The target is the UPF0237 protein J6K44_01640, from Clostridia.

Target sequence: MKAVVTVTGKDKVGIIAMASAECAKYGANIVDISQTVMKDYFAMIMLIELDGLTTDFASFSDKLQIAGTEAGVDIRVMHEDIFNTMHKI

Starting antibody Fv, with each chain numbered sequentially: VH: EVQLVESGGGLVQPGGSLRLSCAASGFTLEFFNMHWVRQAPGKGLEWVASIQAEFGFTSYADSVKGRFTISADTSKNTAYLQMNSLRAEDTAVYYCARVVSFIDLERNYLYDAFGYWGQGTLVTVSS VL: DIQMTQSPSSLSASVGDRVTITCRASQSIGRGLAWYQQKPGKAPKLLIYSASSLLSGVPSRFSGSRSGTDFTLTISSLQPEDFATYYCQQSYSTEWTFGQGTKVEIK

Predicted complex (target, then binder):
């Protein structure tokens, strides 16, 4: 079980620590990371494993989105069932 | 198993065109930064171009700007390098490479490097 | 563009020797530097990221260090399989650049 976490915003200071801490807190393992830094904002994409998740996926997703809002970034979470349907993976 | 397989290399005359492909498997290409890096025979590595397909960002080395175009077809999980107005100095092995962002929790930072490489495809520009 | 200057361009050493390769950036790049190994006829292979972080599976005889804009790759005890060309590469800017390479030859 995997999910894709997308973080977008204007400043990445503190965001990596916040996202990593939330993943660790709920047992989500970060398998792969991509970033793109642009003149107007940044984007970070994390592939995470959910096998060790200590809460349900919806609660985990909500916690990440709330943490993102508090840090001034947009966090979106897409379960592998959704992106496998869209990307044939 | 992340895999990258280049194809489309060959012999071409100066002024000609060639399109390289990089077929990716084991990951969704759209979400990662894909690059072309070339190596002329007996020479060092030279970065050529990059694409981030989800957001549509591209970048090019000065030596290829206006002549080369990087693109991706996310439905085929494949990146491309269209090479136009080829010159003898474009002769090289062309690698596609995927960036990995490595997390440094102590410094709260991501450090990028080419974690995955294809085996390369040879482009020879000669009359 | 950020220029990466590697030295030496080549060296010869015996098995068991300590080998040091240096790379200098033309401006500050923080720790945004990686080291690659390339054997003849093969694609490059990542060894070190973030100036000093060893990729999983890379032998512990490899190490990296940074002093300002000067970066060093060290092989503490050269092995026969370490015959290769080594490249540094900065990923600090949006136009990534490589050093010229250092060819390590086993005597």
């Amino acid at each position: 079980m995997k999910a894709v976490v997308t973080v977008t915003g204007k400043d990445k200071v503190g965001i990596i620590a916040m996202a990593s801490a939330e993943c660790a807190k709920y047992g989500a393992n970060i398998v792969d990371i991509s970033q793109t830094v642009m003149k107007d904002y940044f984007a970070m994409i994390m592939l995470i494993e959910l096998d060790g998740l200590t809460t349900d996926f919806a609660s985990f997703s909500d916690k990440l989105q709330i943490a993102g809002t508090e840090a001034g970034v947009d966090i979106r979470v897409m379960h592998e069932d959704i992106f496998n349907t869209m990307h044939k993976i | 198993e992340v895999q990258l397989v280049e194809s489309g290399g060959g012999l071409v005359q100066p002024g000609g065109s060639l399109r390289l492909s990089c077929a990716a498997s084991g990951f969704t290409l759209e979400f990662f930064n894909m690059h072309w890096v070339r190596q002329a025979p007996g020479k060092g590595l030279e970065w050529v171009a990059s694409i981030q397909a989800e957001f549509g960002f591209t970048s090019y080395a000065d030596s290829v700007k206006g002549r080369f175009t990087i693109s991706a077809d996310t439905s085929k999980n494949t990146a491309y390098l269209q090479m136009n107005s080829l010159r003898a100095e474009d002769t090289a092995v062309y690698y596609c490479a995927r960036v990995v962002s490595f997390i440094d929790l102590e410094r709260n930072y991501l450090y990028d490097a080419f974690g995955y490489w294809g085996q390369g495809t040879l482009v020879t520009v000669s009359s | 563009d950020i220029q990466m200057t590697q030295s030496p361009s080549s060296l010869s050493a015996s098995v068991g020797d300590r080998v040091t390769i240096t790379c200098r950036a033309s401006q500050s790049i923080g720790r945004g530097l990686a080291w690659y190994q390339q054997k003849p006829g093969k694609a490059p292979k990542l060894l070190i990221y973030s100036a000093s972080s060893l990729l999983s599976g890379v032998p512990s005889r490899f190490s990296g260090s940074r002093s300002g804009t000067d970066f060093t790759l060290t092989i503490s005890s050269l092995q026969p399989e370490d015959f290769a060309t080594y490249y540094c590469q900065q990923s600090y800017s949006t136009e990534w650049t490589f050093g010229q390479g250092t060819k390590v030859e086993i005597k």

All the structures and binding outcomes we discuss here are computed, and none comes from a measurement.

## Step 1: Heavy-chain position 52

We begin with leucine in place of heavy-chain Gln52, which is predicted to be deleterious relative to the starting design. The glutamine, in CDR-H2, only grazes the target's Thr36 and Ile45. With leucine, the antibody cannot be placed reliably on the target, and such faint original contacts don't tell us why.

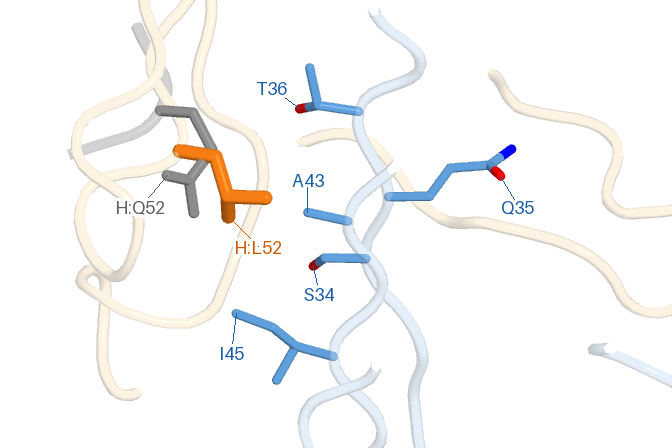
Leucine (orange) in place of heavy-chain Gln52 (gray), with target residues including Thr36 and Ile45 (blue). In every panel, a dashed line is a polar contact in that particular model; the text goes by what most predictions agree on, which may be fewer bonds.

## Step 2: Heavy-chain position 110

Tyrosine in place of heavy-chain Leu110 scores far below the starting design, still our running best. This CDR-H3 leucine nestles against the target's Ile16, Ile33, Gln35 and Met44, while its backbone hydrogen-bonds to Gln35. The variant yields no trustworthy pose, so we can only infer that a large, polar-tipped ring suits this mostly hydrophobic patch poorly.

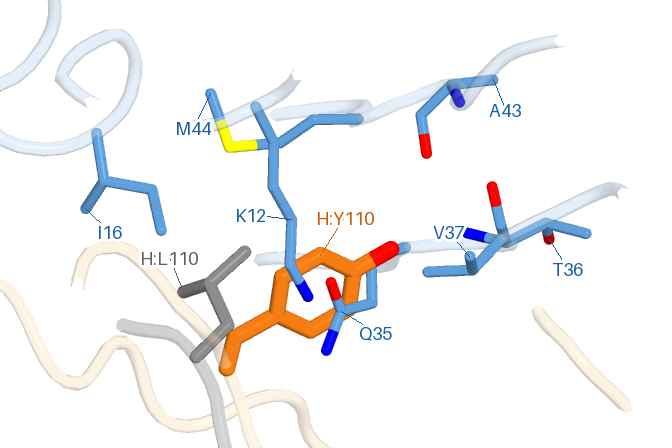
Tyrosine in place of heavy-chain Leu110, laid onto the earlier design's pose, with target Ile16, Gln35 and Met44.

## Step 3: Heavy-chain position 110 again

Asparagine in place of heavy-chain Leu110 is predicted to be strongly deleterious, and the binding mode is again uncertain. Asparagine is close to leucine in size but polar, which suggests that the target's Ile16, Ile33 and Met44 need a hydrophobic partner as well as a good fit.

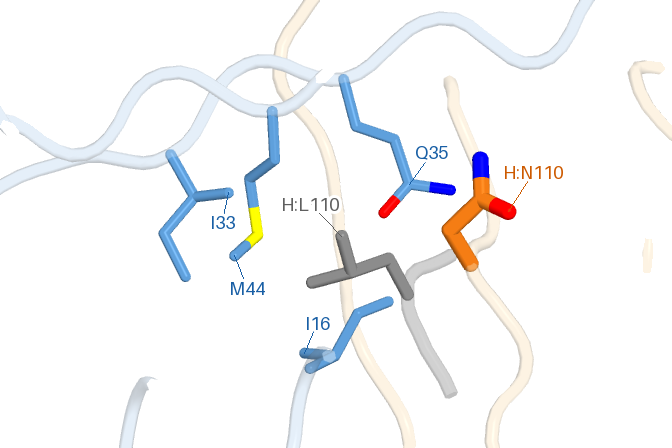
Asparagine in place of heavy-chain Leu110, with target Ile16, Ile33, Gln35 and Met44.

## Step 4: Heavy-chain position 108

Aspartate in place of heavy-chain Asn108 scores above the running best, and we carry it forward. In CDR-H3, the asparagine rests against target Gly14 and hydrogen-bonds to the backbone of Ala17; the aspartate bonds to the Gly14 backbone instead. A target helix begins here, and the exposed backbone NH groups at a helix's start often welcome a carboxylate, which may explain the gain. Heavy-chain Glu54 and Phe55 also pick up contact with target Ile45.

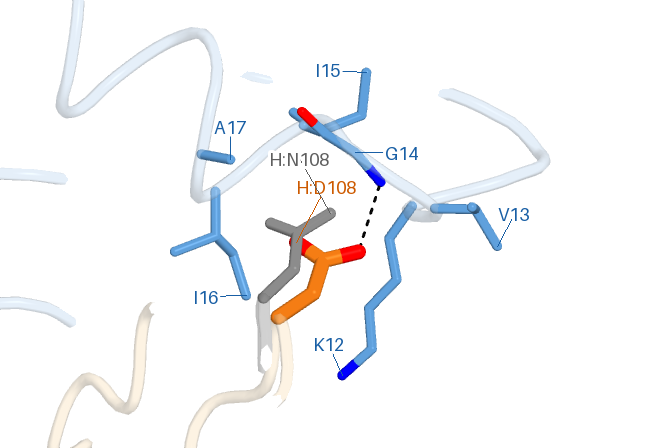
Aspartate in place of heavy-chain Asn108, with the target stretch from Lys12 to Ala17.

## Step 5: Heavy-chain position 98

Glutamine in place of heavy-chain Arg98 is predicted to be neutral, and it isn't kept. The arginine, at the base of CDR-H3, forms a salt bridge with target Asp32, whereas glutamine makes no lasting contact. Apparently this bridge contributes little overall, perhaps because pairing charges means stripping water from them.

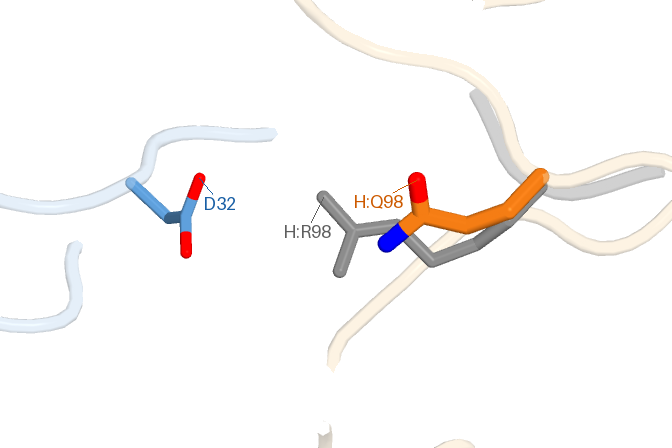
Glutamine in place of heavy-chain Arg98, with target Asp32.

## Step 6: Heavy-chain position 98 again

With tyrosine in place of heavy-chain Arg98, the design scores below the running best. A hydrogen bond to target Asp32 replaces the salt bridge, while heavy-chain Thr28 and Phe32 lose touch with target His87 and Ser34, respectively. Since glutamine gives up the bridge at no evident cost, the ring may be disturbing its neighbors.

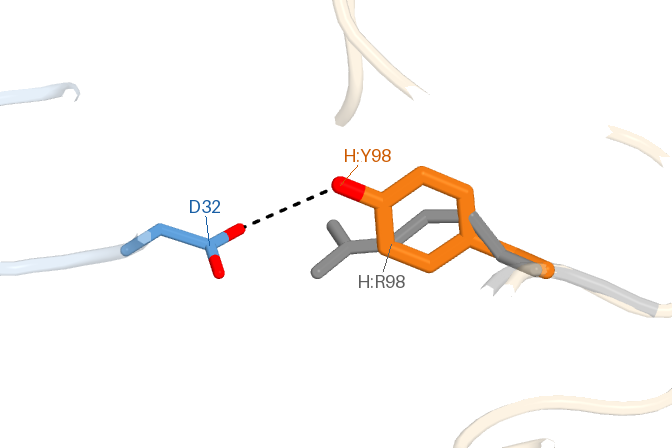
Tyrosine in place of heavy-chain Arg98, with target Asp32.

## Step 7: Heavy-chain position 101

Leucine in place of heavy-chain Ser101 scores far below the running best. This CDR-H3 serine lies against Ile33 on a target strand, with a hydrogen bond joining their backbones. Leucine might upset that close pairing, but we have no dependable structure to check.

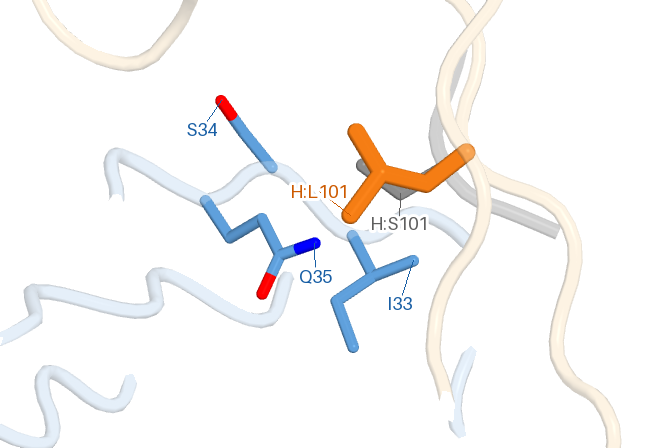
Leucine in place of heavy-chain Ser101, with target Ile33, Ser34 and Gln35.

## Step 8: Heavy-chain 31 and 54, light-chain 32

Now we take tyrosine in place of each of heavy-chain Phe31, heavy-chain Glu54 and light-chain Gly32. The combination is predicted to be beneficial, and all three edits join the running best.

In CDR-H1, heavy-chain Tyr31 keeps the phenylalanine's contacts with target Val4, Ile45 and Phe83 and its backbone bond to Ser34, while exchanging His87 for Leu47. In CDR-H2, heavy-chain Tyr54 covers target Thr6 as well as the Ile45 that glutamate touches. Light-chain position 32 has no persistent contact before or after. Aromatic rings plausibly suit this largely hydrophobic face of the target's strands, though we can't credit any single edit.

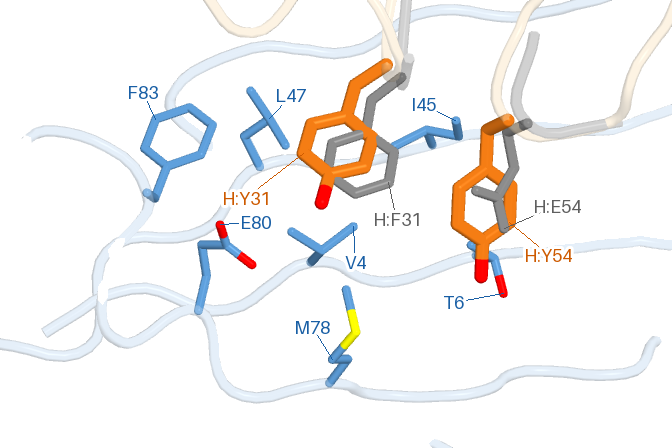
Tyrosines in place of heavy-chain Phe31 and Glu54, with target Val4, Thr6, Ile45, Leu47 and Phe83.

## Step 9: Heavy-chain 28, 31 and 33

Serine in place of heavy-chain Thr28, phenylalanine in place of heavy-chain Tyr31 and serine in place of heavy-chain Asn33 together score far below the running best. Heavy-chain position 28 is peripheral either way. The phenylalanine still meets target Val4, Ile45 and Phe83, but trades Leu47 for Met78 and loses its backbone bond to Ser34. Heavy-chain Asn33 hydrogen-bonds to target Thr36 and the Gln35 backbone, whereas the shorter serine merely brushes Ser34. The lost hydrogen bonds are a plausible cause, although the edits aren't separated.

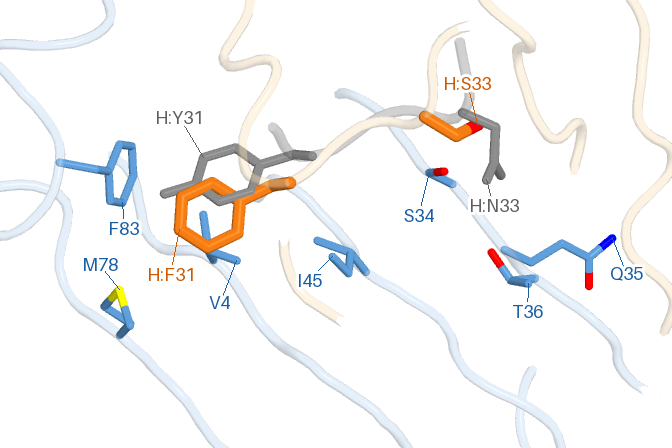
Phenylalanine in place of heavy-chain Tyr31 and serine in place of heavy-chain Asn33, with target Val4, Ser34, Gln35, Thr36 and Ile45.

## Step 10: Heavy-chain 54 and 105, light-chain 94

Here we have alanine in place of heavy-chain Tyr54, glycine in place of heavy-chain Leu105 and valine in place of light-chain Thr94. The set is predicted to be strongly deleterious. Alanine loses target Thr6 and hardly reaches Ile45. Glycine gives up light contacts with the target's Ile16, Ala17 and Ser20, and valine, like threonine, only skims the area around target Val37. Lost packing and a floppier CDR-H3 could each contribute.

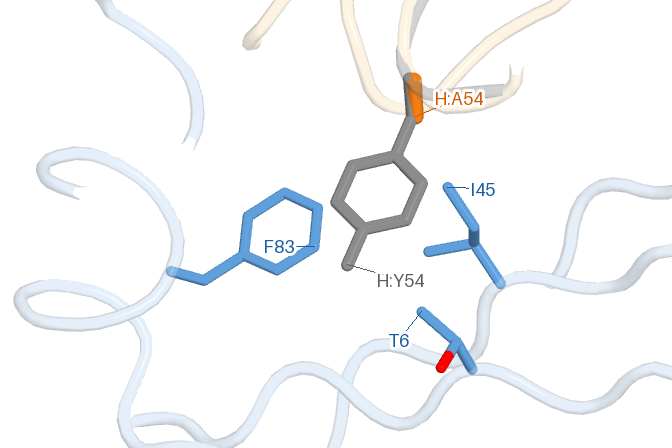
Alanine in place of heavy-chain Tyr54, with target Thr6, Ile45 and Phe83.

## Step 11: Heavy-chain 31, 55 and 101

With histidine in place of heavy-chain Tyr31, arginine in place of heavy-chain Phe55 and threonine in place of heavy-chain Ser101, the design scores far below the running best. Beforehand, the tyrosine covers target Val4, Ile45, Leu47 and Phe83, the phenylalanine covers Thr6, Thr8, Ala43 and Ile45, and the serine meets Ile33. No reliable complex emerges afterward. Added polarity and charge may suit that surface badly, but we can't single out a culprit.

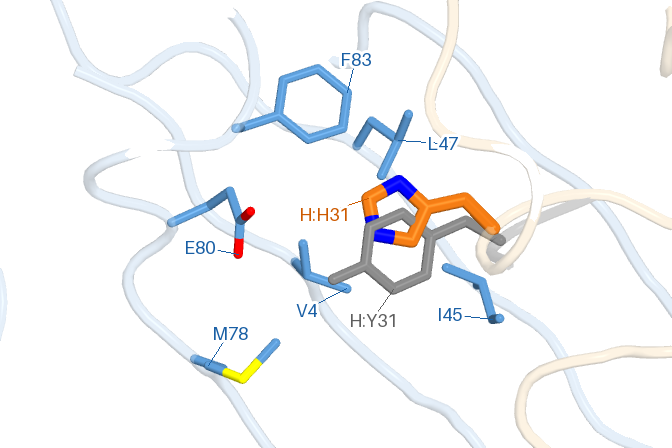
Histidine in place of heavy-chain Tyr31, laid onto the earlier design's pose, with target Val4, Ile45, Leu47 and Phe83.

## Step 12: Heavy-chain 26, 54 and 101

Alanine in place of heavy-chain Gly26, leucine in place of heavy-chain Tyr54 and tyrosine in place of heavy-chain Ser101 are jointly predicted to be deleterious. The alanine, like the glycine, stays off the interface, and the leucine keeps target Ile45 but loses Thr6. The new tyrosine extends from target Ile33 to Gln35 and bonds to the latter's backbone, so size alone can't explain step 7. However, heavy-chain Leu110 and Asp112 lose their hydrogen bonds to target Gln35, suggesting that the ring fits at its neighbors' expense.

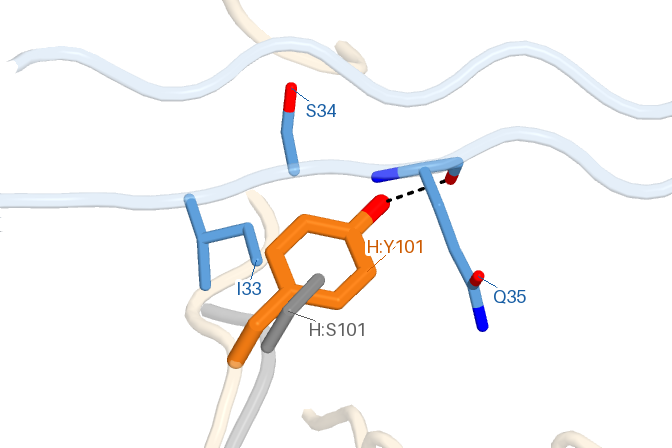
Tyrosine in place of heavy-chain Ser101, with target Ile33, Ser34 and Gln35.

## Step 13: Heavy-chain position 112

Histidine in place of heavy-chain Asp112 scores far below the running best. This CDR-H3 aspartate touches and hydrogen-bonds to target Gln35. Histidine keeps the contact without the bond, and the backbone bond from heavy-chain Leu110 to the same glutamine disappears too. The carboxylate may therefore hold target Gln35 in position for the rest of the loop.

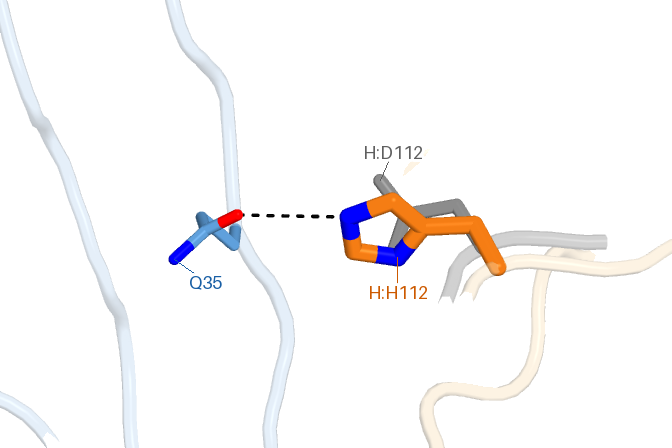
Histidine in place of heavy-chain Asp112, with target Gln35.

## Step 14: Heavy-chain position 109

Glutamate in place of heavy-chain Tyr109 is predicted to be beneficial, and it enters the running best. By now, this CDR-H3 tyrosine makes only glancing contact with target Ile16. Glutamate forms a salt bridge with Lys12 on a target loop. That charge pairing seems to outweigh what heavy-chain Asp108 gives up, namely packing against target Gly14 and a bond to the Ala17 backbone.

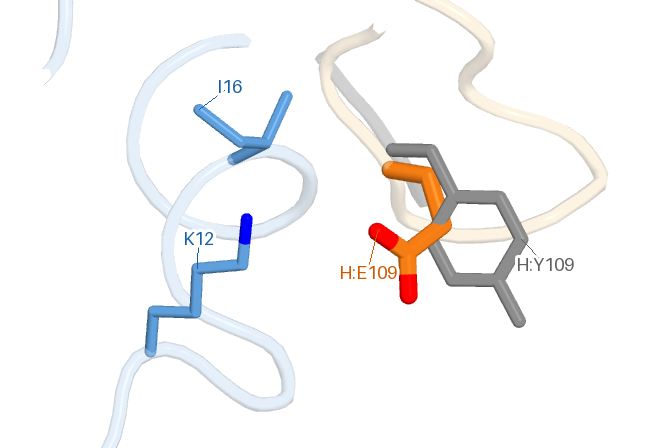
Glutamate in place of heavy-chain Tyr109, with target Lys12 and Ile16.

## Step 15: Heavy-chain 30 and 33, light-chain 32

Next come isoleucine in place of heavy-chain Glu30, serine in place of heavy-chain Asn33 and tryptophan in place of light-chain Tyr32. Together they score below the running best. Isoleucine engages target Phe83, His87 and Ile89, where glutamate only grazes Phe83. Serine keeps the hydrogen bond to target Thr36 but loses the Gln35 backbone, and tryptophan drops a faint contact with target Lys12. The extra packing apparently fails to offset the losses, and suspicion again falls on replacing the asparagine, without proof.

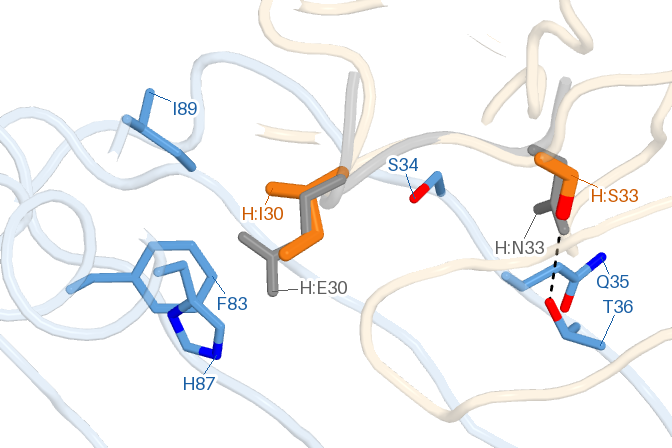
Isoleucine in place of heavy-chain Glu30 and serine in place of heavy-chain Asn33, with target Gln35, Thr36, Phe83, His87 and Ile89.

## Step 16: Heavy-chain 31, 33 and 110

Methionine in place of heavy-chain Tyr31, leucine in place of heavy-chain Asn33 and alanine in place of heavy-chain Leu110 are predicted to be strongly deleterious as a group. Methionine meets target Ile45, Met46 and Leu47 but loses Val4 and the bond to Ser34. Leucine bonds to target Ser34 through its backbone, yet lacks asparagine's links to Gln35 and Thr36. Alanine retains the backbone bond to target Gln35 while losing the packing against it and Ile33. Any of these losses could matter.

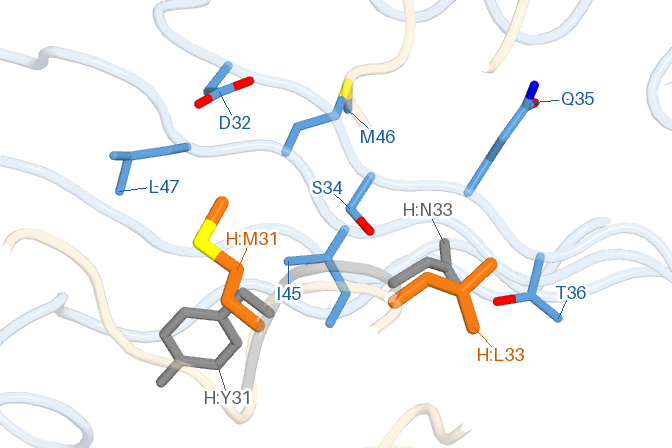
Methionine in place of heavy-chain Tyr31 and leucine in place of heavy-chain Asn33, with target Ser34, Gln35, Thr36, Ile45 and Leu47.

## Step 17: Heavy-chain position 112 again

With lysine in place of heavy-chain Asp112, the design scores far below the running best. Lysine scarcely contacts target Gln35 and cannot accept a hydrogen bond as aspartate can. Heavy-chain Leu110 again loses its backbone bond to that glutamine, supporting the idea of a shared network.

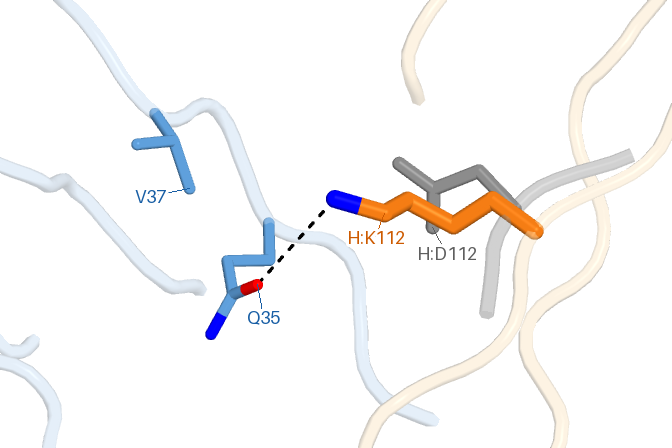
Lysine in place of heavy-chain Asp112, with target Gln35 and Val37.

## Step 18: Heavy-chain position 30

Alanine in place of heavy-chain Glu30 is predicted to be neutral, so the running best stands. In CDR-H1, glutamate just brushes target Phe83, and alanine is similarly loose against Ile45 and Ile89. Heavy-chain Tyr31 gains hydrogen bonds to target Glu80 and Asn84, while heavy-chain Phe32 loses target Leu47. This side chain seems to carry little of the interface.

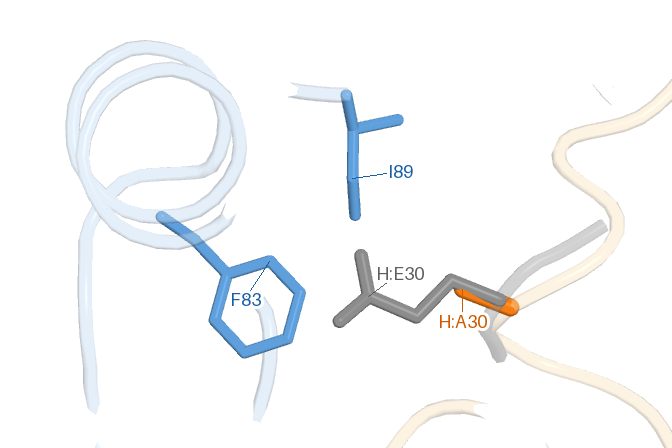
Alanine in place of heavy-chain Glu30, with target Phe83 and Ile89.

## What this target wants

The overall best is the design from step 14, which scores far above the start and has a confidently predicted interface. It carries the edits that give heavy-chain Tyr31, Tyr54, Asp108 and Glu109 and light-chain Tyr32.

Its sequence is: VH: EVQLVESGGGLVQPGGSLRLSCAASGFTLEYFNMHWVRQAPGKGLEWVASIQAYFGFTSYADSVKGRFTISADTSKNTAYLQMNSLRAEDTAVYYCARVVSFIDLERDELYDAFGYWGQGTLVTVSS VL: DIQMTQSPSSLSASVGDRVTITCRASQSIGRYLAWYQQKPGKAPKLLIYSASSLLSGVPSRFSGSRSGTDFTLTISSLQPEDFATYYCQQSYSTEWTFGQGTKVEIK

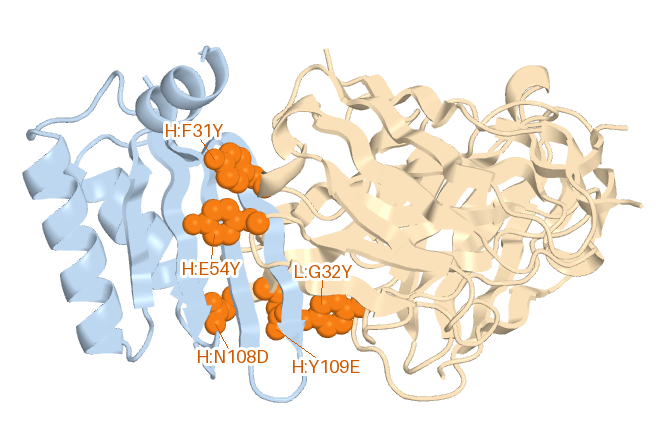
The whole final complex, with the target pale blue, the binder pale orange and the side chains that differ from the start as orange spheres.

The predictions favor an interface carried by the heavy chain. They favor aromatic rings at heavy-chain 31, 54 and 55 over the target's strands around Ile45, with heavy-chain Phe57 alongside on target Met38. At heavy-chain 110, they favor leucine against target Ile33 and Gln35.

Around target Gln35, they favor precise polar pairing: aspartate at heavy-chain 112 and, on evidence from combined edits only, asparagine at heavy-chain 33, with serine retained nearby at heavy-chain 101. Acidic side chains at heavy-chain 108 and 109 suit the target's Gly14 backbone and Lys12.

Heavy-chain 30 tolerates alanine, and heavy-chain 98 tolerates glutamine, though not tyrosine. The predictions argue against leucine at heavy-chain 52 or 101, tyrosine or asparagine at heavy-chain 110, histidine or lysine at heavy-chain 112, and combinations that strip away the aromatic cover or add packing at the cost of the hydrogen bonds around target Gln35.